# Nanobody edits around a tryptophan of holo-[acyl-carrier-protein] synthase

A tryptophan sits at the centre of this site, with a glycine-rich loop on one side and helices bearing hydrophobic and charged residues on the other. The target is holo-[acyl-carrier-protein] synthase from an unclassified Gemmatimonadota bacterium, possibly a single domain of it, and the binder is a nanobody. All structures and binding outcomes here come from computation, not measurement.

Target sequence: MGTIGVGIDVVPVERVQEMLDRHGDRVLKRLFTPGELARATDLAHQALHLAGRLAAKEAAYKALSADGADLGIGWQSIEVERLADGRPQLVLHGPALARFRALGASRCHVSLSHDGGVAAAIVLIE

Starting nanobody: QVQLVESGGGSAQPGGSLRLSCAVSGSTSDIDSIGWFRQAPGKQRELVARIRSFIGRINYADSVKGRFTISRDNGWNTVYLQSNSLKPEDSAVYYCNVAILSPSGPGLYNYWGQGTQVTVSS

The two are predicted to dock like this:
């Protein structure tokens, strides 16, 4: 029972807010899956929720690609869902799923937190 | 379609510098990342430096941190790799890479230049 990969990332909420202000819906469609966008209903805290998802996506990428060389895994290959109890869960698609399987992994864990204007995520792959 | 043309390769002495350039043309509106990879004879292609779009994250291979700097122009038309303190182990063909969103799925299309040779004397 061993850890195959670990990734961590932090995303400033203010940076996400600036990105939304400058680019609008175009940036959302590039970074998030249609499913993620369809489920995003809390506009009052939109930048916070998106910062958490971006941190999770980047943490997952780092956990899957220890050498940073995987060129197929983009932002939409890693989807963040919320379970009924509010806990985050990752859904891997396409190249991210392929890499997960190639590593011989069987489980993917994610935890998110935020404080002080920063969203953080950690991903463990085993 | 995206087209990539590298330039600036050549020979250097240990400790020397080279500045690589990559001209990017074609449909660039959906760029996810742009960067430099290298491949030495008998080895696999490895990441050197990469800029991921929107958030501006820059990743460097550990072997080049502090020595190489990636940068780009405002329009993503040119990407540069300033390669300082060159070592013989930096000798390789350097490739420019652009990854863009696939219109048909969650994956990325990767475009590669033809490469430019960097040779550092031993």
């Amino acid at each position: 029972m061993g850890t195959i990969g670990v990734g961590i990332d932090v995303v400033p909420v203010e940076r996400v807010q600036e990105m939304l202000d400058r680019h609008g819906d175009r940036v959302l469609k590039r970074l998030f899956t249609p499913g993620e966008l369809a489920r995003a209903t809390d506009l009052a805290h939109q930048a916070l929720h998106l910062a958490g998802r971006l941190a999770a996506k980047e943490a997952a990428y780092k956990a899957l690609s220890a050498d940073g060389a995987d060129l197929g895994i983009g932002w939409q290959s890693i989807e963040v869902e919320r379970l009924a109890d509010g806990r985050p869960q990752l859904v891997l698609h396409g190249p991210a799923l392929a890499r997960f399987r190639a590593l011989g992994a069987s489980r993917c864990h994610v935890s998110l937190s935020h404080d002080g204007g920063v969203a953080a995520a950690i991903v463990l792959i085993e | 379609q995206v087209q990539l043309v590298e330039s600036g390769g050549g020979s250097a002495q240990p400790g020397g510098s080279l500045r690589l350039s990559c001209a990017v043309s074609g449909s660039t509106s959906d760029i996810d990342s742009i960067g430099w990879f290298r491949q030495a004879p008998g080895k696999q292609r490895e990441l050197v430096a990469r800029i991921r779009s929107f958030i501006g994250r820059i990743n460097y291979a550990d072997s080049v941190k502090g020595r190489f700097t990636i940068s780009r122009d405002n329009g993503w038309n040119t990407v540069y790799l300033q390669s300082n303190s060159l070592k013989p182990e930096d000798s390789a063909v350097y490739y420019c890479n652009v990854a863009i969103l696939s219109p048909s799925g969650p994956g990325l299309y990767n475009y590669w230049g033809q490469g430019t040779q960097v040779t550092v004397s031993s």

Numbering runs sequentially along each chain, without an antibody scheme. In the starting model, the binder's CDR1 meets target Arg30 and Trp75, CDR2 reaches a hydrophobic patch and the acidic Asp9 and Glu58, and CDR3 follows the target from Leu71 to Ser77. Each mutant is built on and compared with the template, the leading design at that point.

## 1. Ser29Val + Arg52Val + Phe54Leu

Ser29Val + Arg52Val + Phe54Leu is predicted to diminish binding sharply. No reliable complex emerges, so the new contacts are unknown. In the template, binder Ser29 hydrogen-bonds through its backbone to target Arg30, Arg52 pairs with target Glu58, and Phe54 covers target Met19, Val27, Arg30 and Leu31. Valine cannot form the salt bridge, a plausible cost, although the edits cannot be separated.

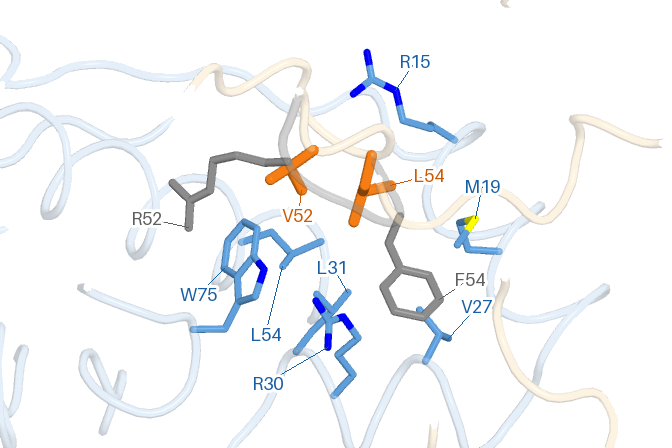
Phe54Leu and Arg52Val near target Val27, Arg30, Leu31 and Trp75, with old side chains in gray, new ones in orange and target residues in blue. The close-ups each come from a single predicted structure, whose polar contacts are dashed; the text follows the consensus of the predictions, so the two can differ.

## 2. Ile31Met + Asp32Pro + Arg52Met

With Ile31Met + Asp32Pro + Arg52Met, computed binding goes far down, again without a dependable placement. Binder Ile31 originally bonds to target Arg30 through its backbone, which methionine could also do. However, proline cannot reproduce the side-chain hydrogen bond from binder Asp32 to target Trp75, and Met52 has no charge to offer target Glu58. Either loss could matter.

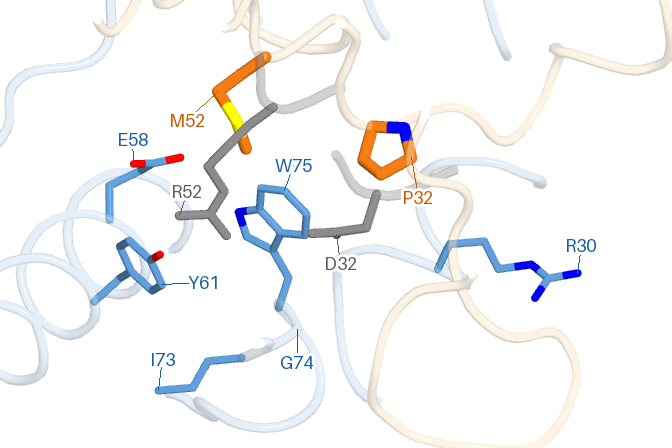
Arg52Met and Asp32Pro near target Arg30, Glu58 and Trp75.

## 3. Asp30Glu + Asp32Ile + Arg50Trp

The predicted effect of Asp30Glu + Asp32Ile + Arg50Trp is strongly negative, and the model is too uncertain to interpret. In the template, binder Asp30 only grazes target Arg30, while framework-adjacent Arg50 in CDR2 hydrogen-bonds to target Tyr61 and the Asp70 backbone. A rigid tryptophan may fit poorly there, and Ile32 cannot hydrogen-bond to target Trp75 as aspartate does. The starting design remains the template.

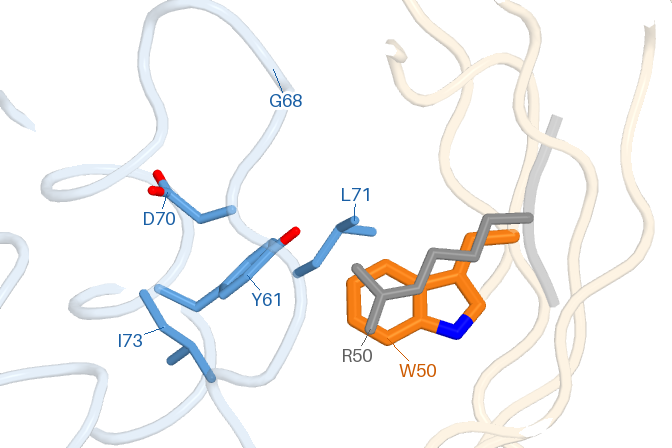
Arg50Trp beside target Tyr61, Asp70, Leu71 and Ile73.

## 4. Pro106Gln

Predicted affinity rises greatly with Pro106Gln. In CDR3, the proline rests against target Gln76 and His93, with a backbone hydrogen bond to Ser77. The glutamine lies against target Gln76 and Ser77 and makes a backbone-to-backbone hydrogen bond with Gly74. Neighbouring binder Gly105 now bonds to the backbones of target Trp75 and Gln76, and binder Ile55 reaches target Leu31, though Ser29 loses its bond to target Arg30.

Proline lacks a backbone NH and restricts the chain, so removing it probably lets CDR3 pair with the target's main chain. This mutant becomes the template.

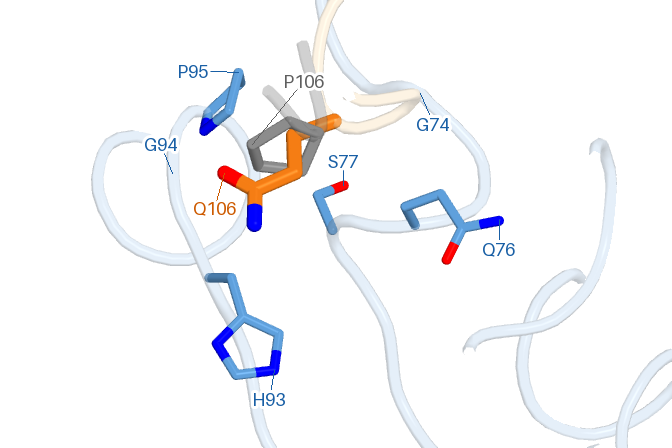
Pro106Gln beside target Gly74, Gln76, Ser77 and His93.

## 5. Phe54Leu + Ser104Asp + Leu108Lys

For Phe54Leu + Ser104Asp + Leu108Lys, predicted binding is improved. Binder Leu54 keeps the phenylalanine's contacts with target Arg30 and Leu31, and position 104 stays marginal to target Gln76. Lys108 gives up target Leu71 but still lies along Gly72 to Gly74, keeping the backbone bond to Gly72.

Binder Leu101 gains contact with target Trp75, Gln106 bonds to target Ser77, and Asn110 to target Asp70. Meanwhile binder Phe37, Arg50 and Arg52 lose their respective contacts with target Leu71, Tyr61 and Trp75. The interface seems to resettle, with no single edit clearly responsible, and all three are carried forward.

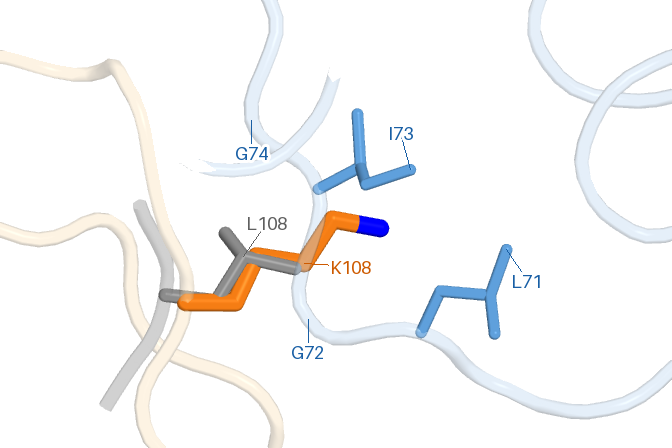
Leu108Lys along target Leu71, Gly72, Ile73 and Gly74.

## 6. Lys108Arg

Lys108Arg leaves predicted binding essentially unchanged. The arginine keeps the backbone bond to target Gly72 and adds a hydrogen bond to Tyr61, but has less contact with Ile73 and Gly74. The exchange appears to balance out, and lysine stays in the template.

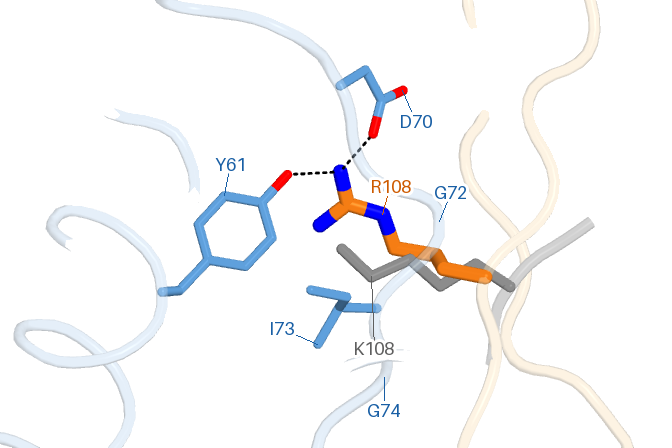
Lys108Arg near target Tyr61, Gly72, Ile73 and Gly74.

## 7. Leu54Phe + Gln106Pro + Lys108Leu

Under Leu54Phe + Gln106Pro + Lys108Leu, predicted affinity falls steeply. These reversions leave only binder Asp104 differing from the start. Phe54 adds contact with target Val27 and Pro106 regains target His93, but the backbone bonds from binder positions 106 and 108 to target Gly74 and Gly72 disappear. Binder Arg57 also loses the salt bridge it has with target Glu58 in the template. Given mutant 4, the proline is the likeliest main cause.

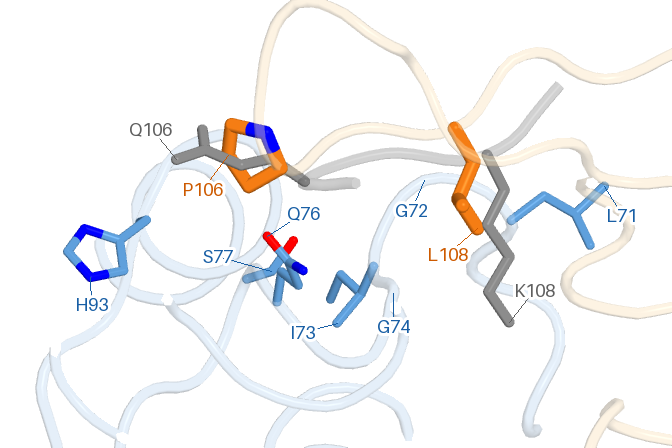
Gln106Pro and Lys108Leu along target Gly72, Gly74, Gln76, Ser77 and His93.

## 8. Leu54Ile + Ile55Thr + Gly107Thr

Computed binding goes down with Leu54Ile + Ile55Thr + Gly107Thr. Binder Ile54 extends its contacts to target Met19 and Val27, and position 107 remains peripheral. Whereas binder Ile55 nestles among target Leu31, Leu54 and Trp75, the smaller, more polar threonine only brushes that patch. Weaker hydrophobic contact may explain the drop, along with the loss of binder Arg57's bridge to target Glu58.

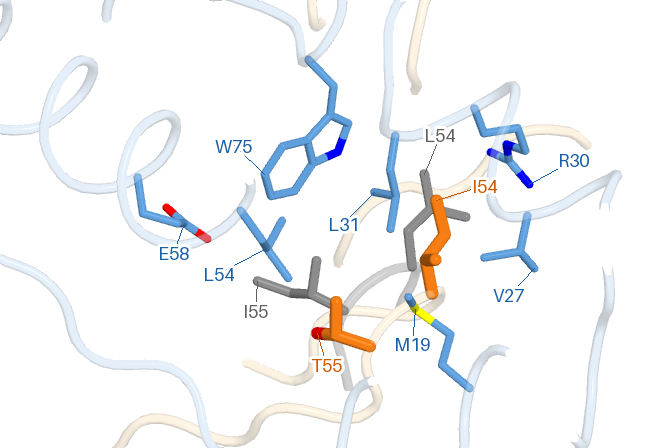
Leu54Ile and Ile55Thr near target Met19, Val27, Leu31, Leu54 and Trp75.

## 9. Asp32Phe

Asp32Phe alone has a large negative predicted effect. The binder's new ring lies against target Trp75 but cannot accept the hydrogen bond that aspartate does, presumably from the indole NH. Binder Ile55 loses contact with target Trp75, Arg57 with target Glu58, and Lys108 with target Gly74. A small polar partner seems to suit this side of the tryptophan better than a bulky ring, which may also displace its neighbours.

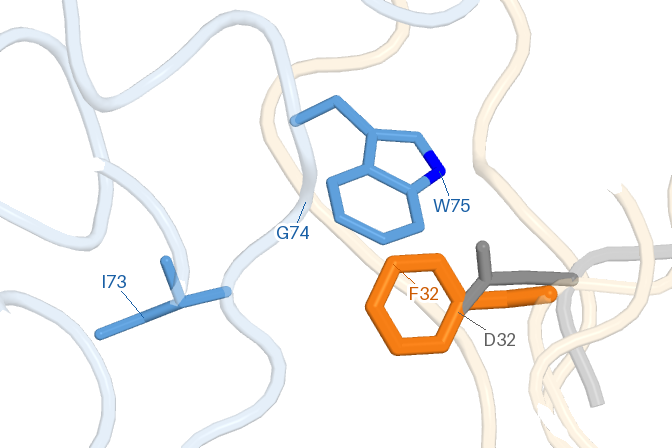
Asp32Phe beside target Ile73, Gly74 and Trp75.

## 10. Arg57Ile + Gln106Phe + Gly107Ser

Predicted affinity holds about level with Arg57Ile + Gln106Phe + Gly107Ser. Binder Ile57 trades salt bridges with target Asp9 and Glu58 for nonpolar contact with Val11, Pro12 and Arg15, and removes a positive charge from beside Arg15. Binder Arg50 and Arg52 take up target Glu58 and Asp9 respectively, which may compensate.

Binder Phe106 keeps the glutamine's backbone bonds to target Gly74 and Ser77, suggesting that the main chain matters most there. Ser107 makes little contact. The template is retained.

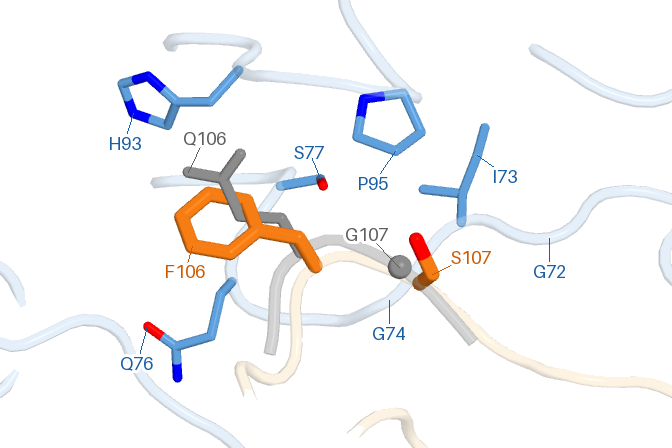
Gln106Phe and Gly107Ser near target Gly74, Gln76, Ser77 and Pro95.

## 11. Ile55Val + Arg57Gln + Leu101Trp

With Ile55Val + Arg57Gln + Leu101Trp, predicted binding is reduced. Binder Val55 touches target Met19 and Leu31 but no longer Leu54 or Trp75. Gln57 replaces the arginine's salt bridges with a hydrogen bond to target Asp9, while binder Arg50 picks up target Glu58. In CDR3, Trp101 spreads beyond target Trp75 onto Arg30 and Leu31. That added surface apparently fails to offset the CDR2 losses, or itself crowds the patch.

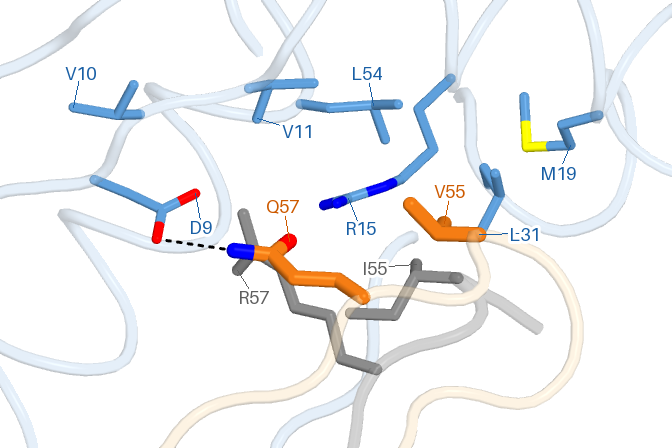
Ile55Val and Arg57Gln near target Asp9, Arg15, Met19, Leu31 and Leu54.

## 12. Gly107Asn

Gly107Asn has a neutral predicted effect. Like glycine, the asparagine only skims target Gly72, Gly74 and Pro95. Binder Gln106 gains contact with target Pro95 and loses its bond to Ser77. Position 107 seems to have room for a modest side chain without benefiting from it, so glycine stays.

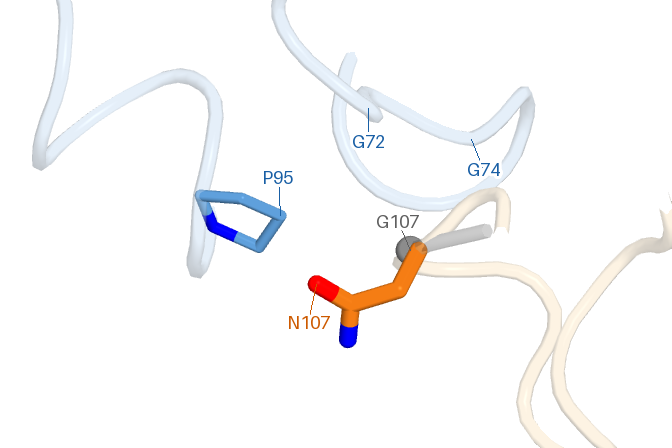
Gly107Asn near target Gly72, Gly74 and Pro95.

## 13. Asp30Thr

Computed binding stays much the same after Asp30Thr. In the current template, binder Asp30 forms a salt bridge with target Arg30, and threonine substitutes a hydrogen bond and close contact with the same residue. A negative charge therefore looks optional here. The edit is not kept.

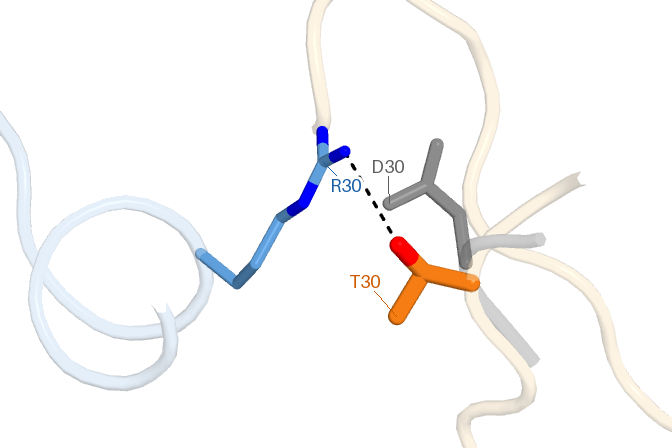
Asp30Thr beside target Arg30.

## 14. Ile55Phe

Ile55Phe is predicted neither to boost nor to diminish binding appreciably. The ring keeps contact with target Leu54 but leaves Leu31 and Trp75 for Val11 and Arg15, with a backbone bond to Arg15. Binder Leu54 shifts from target Arg30 and Leu31 to target Leu54, and binder Asp30 switches to target Arg26. The patch seems to accept another hydrophobic arrangement equally well. The template keeps isoleucine.

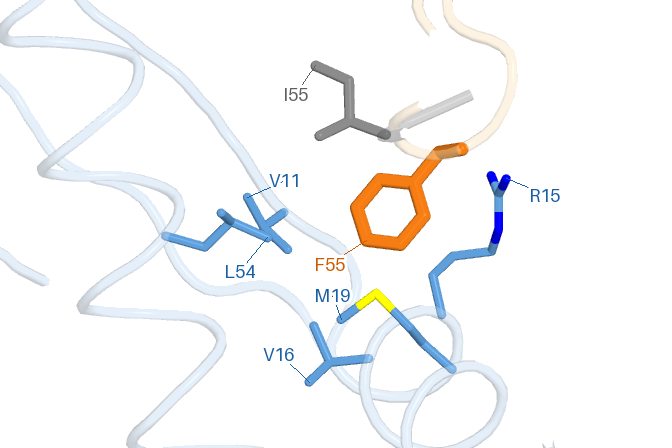
Ile55Phe near target Val11, Arg15 and Leu54, with the old binder superimposed on the new pose.

## 15. Ile55Thr + Asp104Ala + Lys108Arg

Ile55Thr + Asp104Ala + Lys108Arg sends computed binding down substantially. Binder Thr55 holds target Leu31 and Leu54 but loses Trp75, and Arg57 again parts from target Glu58. Arg108 keeps the bond to target Gly72 and adds one to the Ile73 backbone. Since Lys108Arg is neutral alone, suspicion falls on the other edits. Threonine also appears in mutant 8, while Ala104, like aspartate, scarcely reaches target Gln76. The contacts do not fully explain so large a drop.

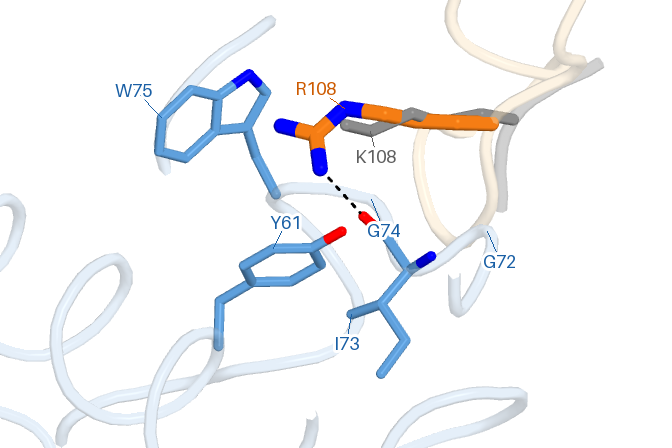
Lys108Arg near target Tyr61, Gly72, Ile73 and Trp75.

## 16. Gly105Thr

Predicted affinity falls with Gly105Thr. The threonine preserves the backbone bonds to target Trp75 and Gln76, adds contact with Arg30 and Gln76, and makes a further hydrogen bond to Gln76. These gains do not account for the outcome. One possibility is that the binder's loop needs a conformation that glycine adopts more easily than a branched residue.

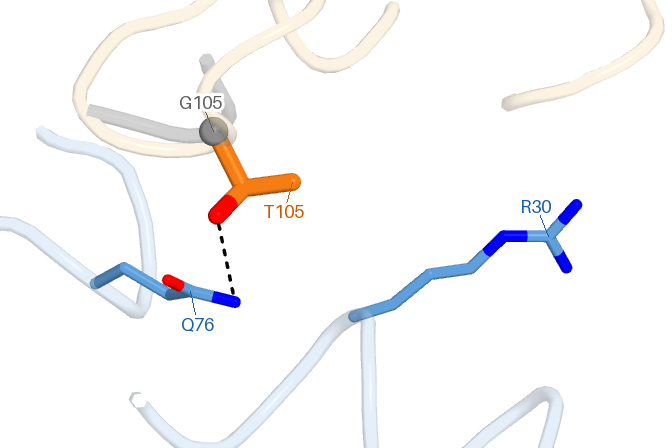
Gly105Thr beside target Arg30 and Gln76.

## 17. Asp32Met + Ile55Trp + Gly107His

For Asp32Met + Ile55Trp + Gly107His, predicted binding is heavily reduced. Binder Met32 touches target Trp75 without the aspartate's hydrogen bond. Trp55 moves toward target Val11, Arg15 and Val16, much as phenylalanine does, and His107 leans on target Pro95. Binder Lys108 gains target Tyr61 and Asp70, but Arg57 loses target Glu58 and Gln106 its bond to target Ser77. Mutant 9 makes position 32 the leading suspect, though it is not isolated here.

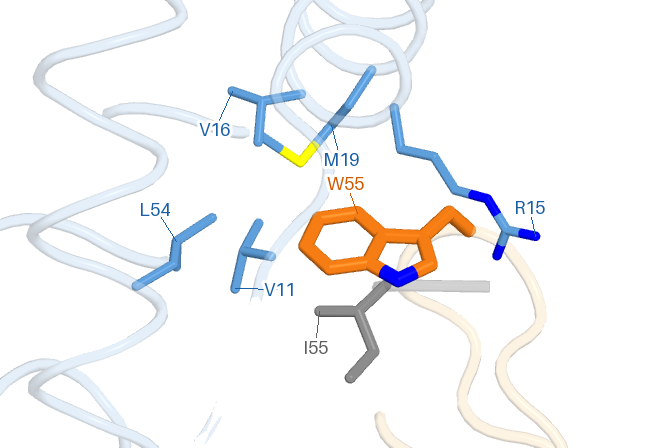
Ile55Trp near target Val11, Arg15, Val16 and Leu54, with the old binder superimposed on the new pose.

## The resulting design and what the site favors

The best design overall is mutant 5, which carries Phe54Leu + Ser104Asp + Pro106Gln + Leu108Lys. Its predicted binding is far above that of the start, although confidence in the modelled interface is only moderate.

Final nanobody: QVQLVESGGGSAQPGGSLRLSCAVSGSTSDIDSIGWFRQAPGKQRELVARIRSLIGRINYADSVKGRFTISRDNGWNTVYLQSNSLKPEDSAVYYCNVAILSPDGQGKYNYWGQGTQVTVSS

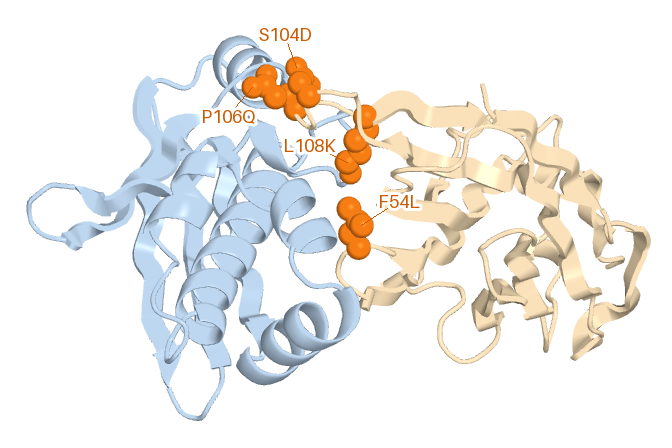
The final complex, with the target in pale blue, the binder in pale orange and side chains that differ from the start as orange spheres.

Above all, the predictions favor a CDR3 that pairs its backbone with the target stretch from Gly72 to Ser77. That means glycine at binder position 105 and a residue with a free backbone NH at 106, such as glutamine. Lysine and arginine serve equally at 108.

Around target Trp75, the models prefer a hydrogen-bonding aspartate at binder position 32, with Leu101 and a sizeable hydrophobic residue at 55 alongside. Isoleucine or phenylalanine works at 55, and binder Leu54 covers target Arg30 and Leu31. Target Asp9 and Glu58 appear to want positive partners, supplied by binder Arg52 and Arg57, though Arg57 may be replaceable when other arginines reach both acids. Binder positions 30 and 107 tolerate modest polar edits.

The predictions argue against proline at 106, threonine at 105 and a nonpolar residue at 32. On evidence from combined edits only, they also discourage shrinking position 55 or removing Arg52.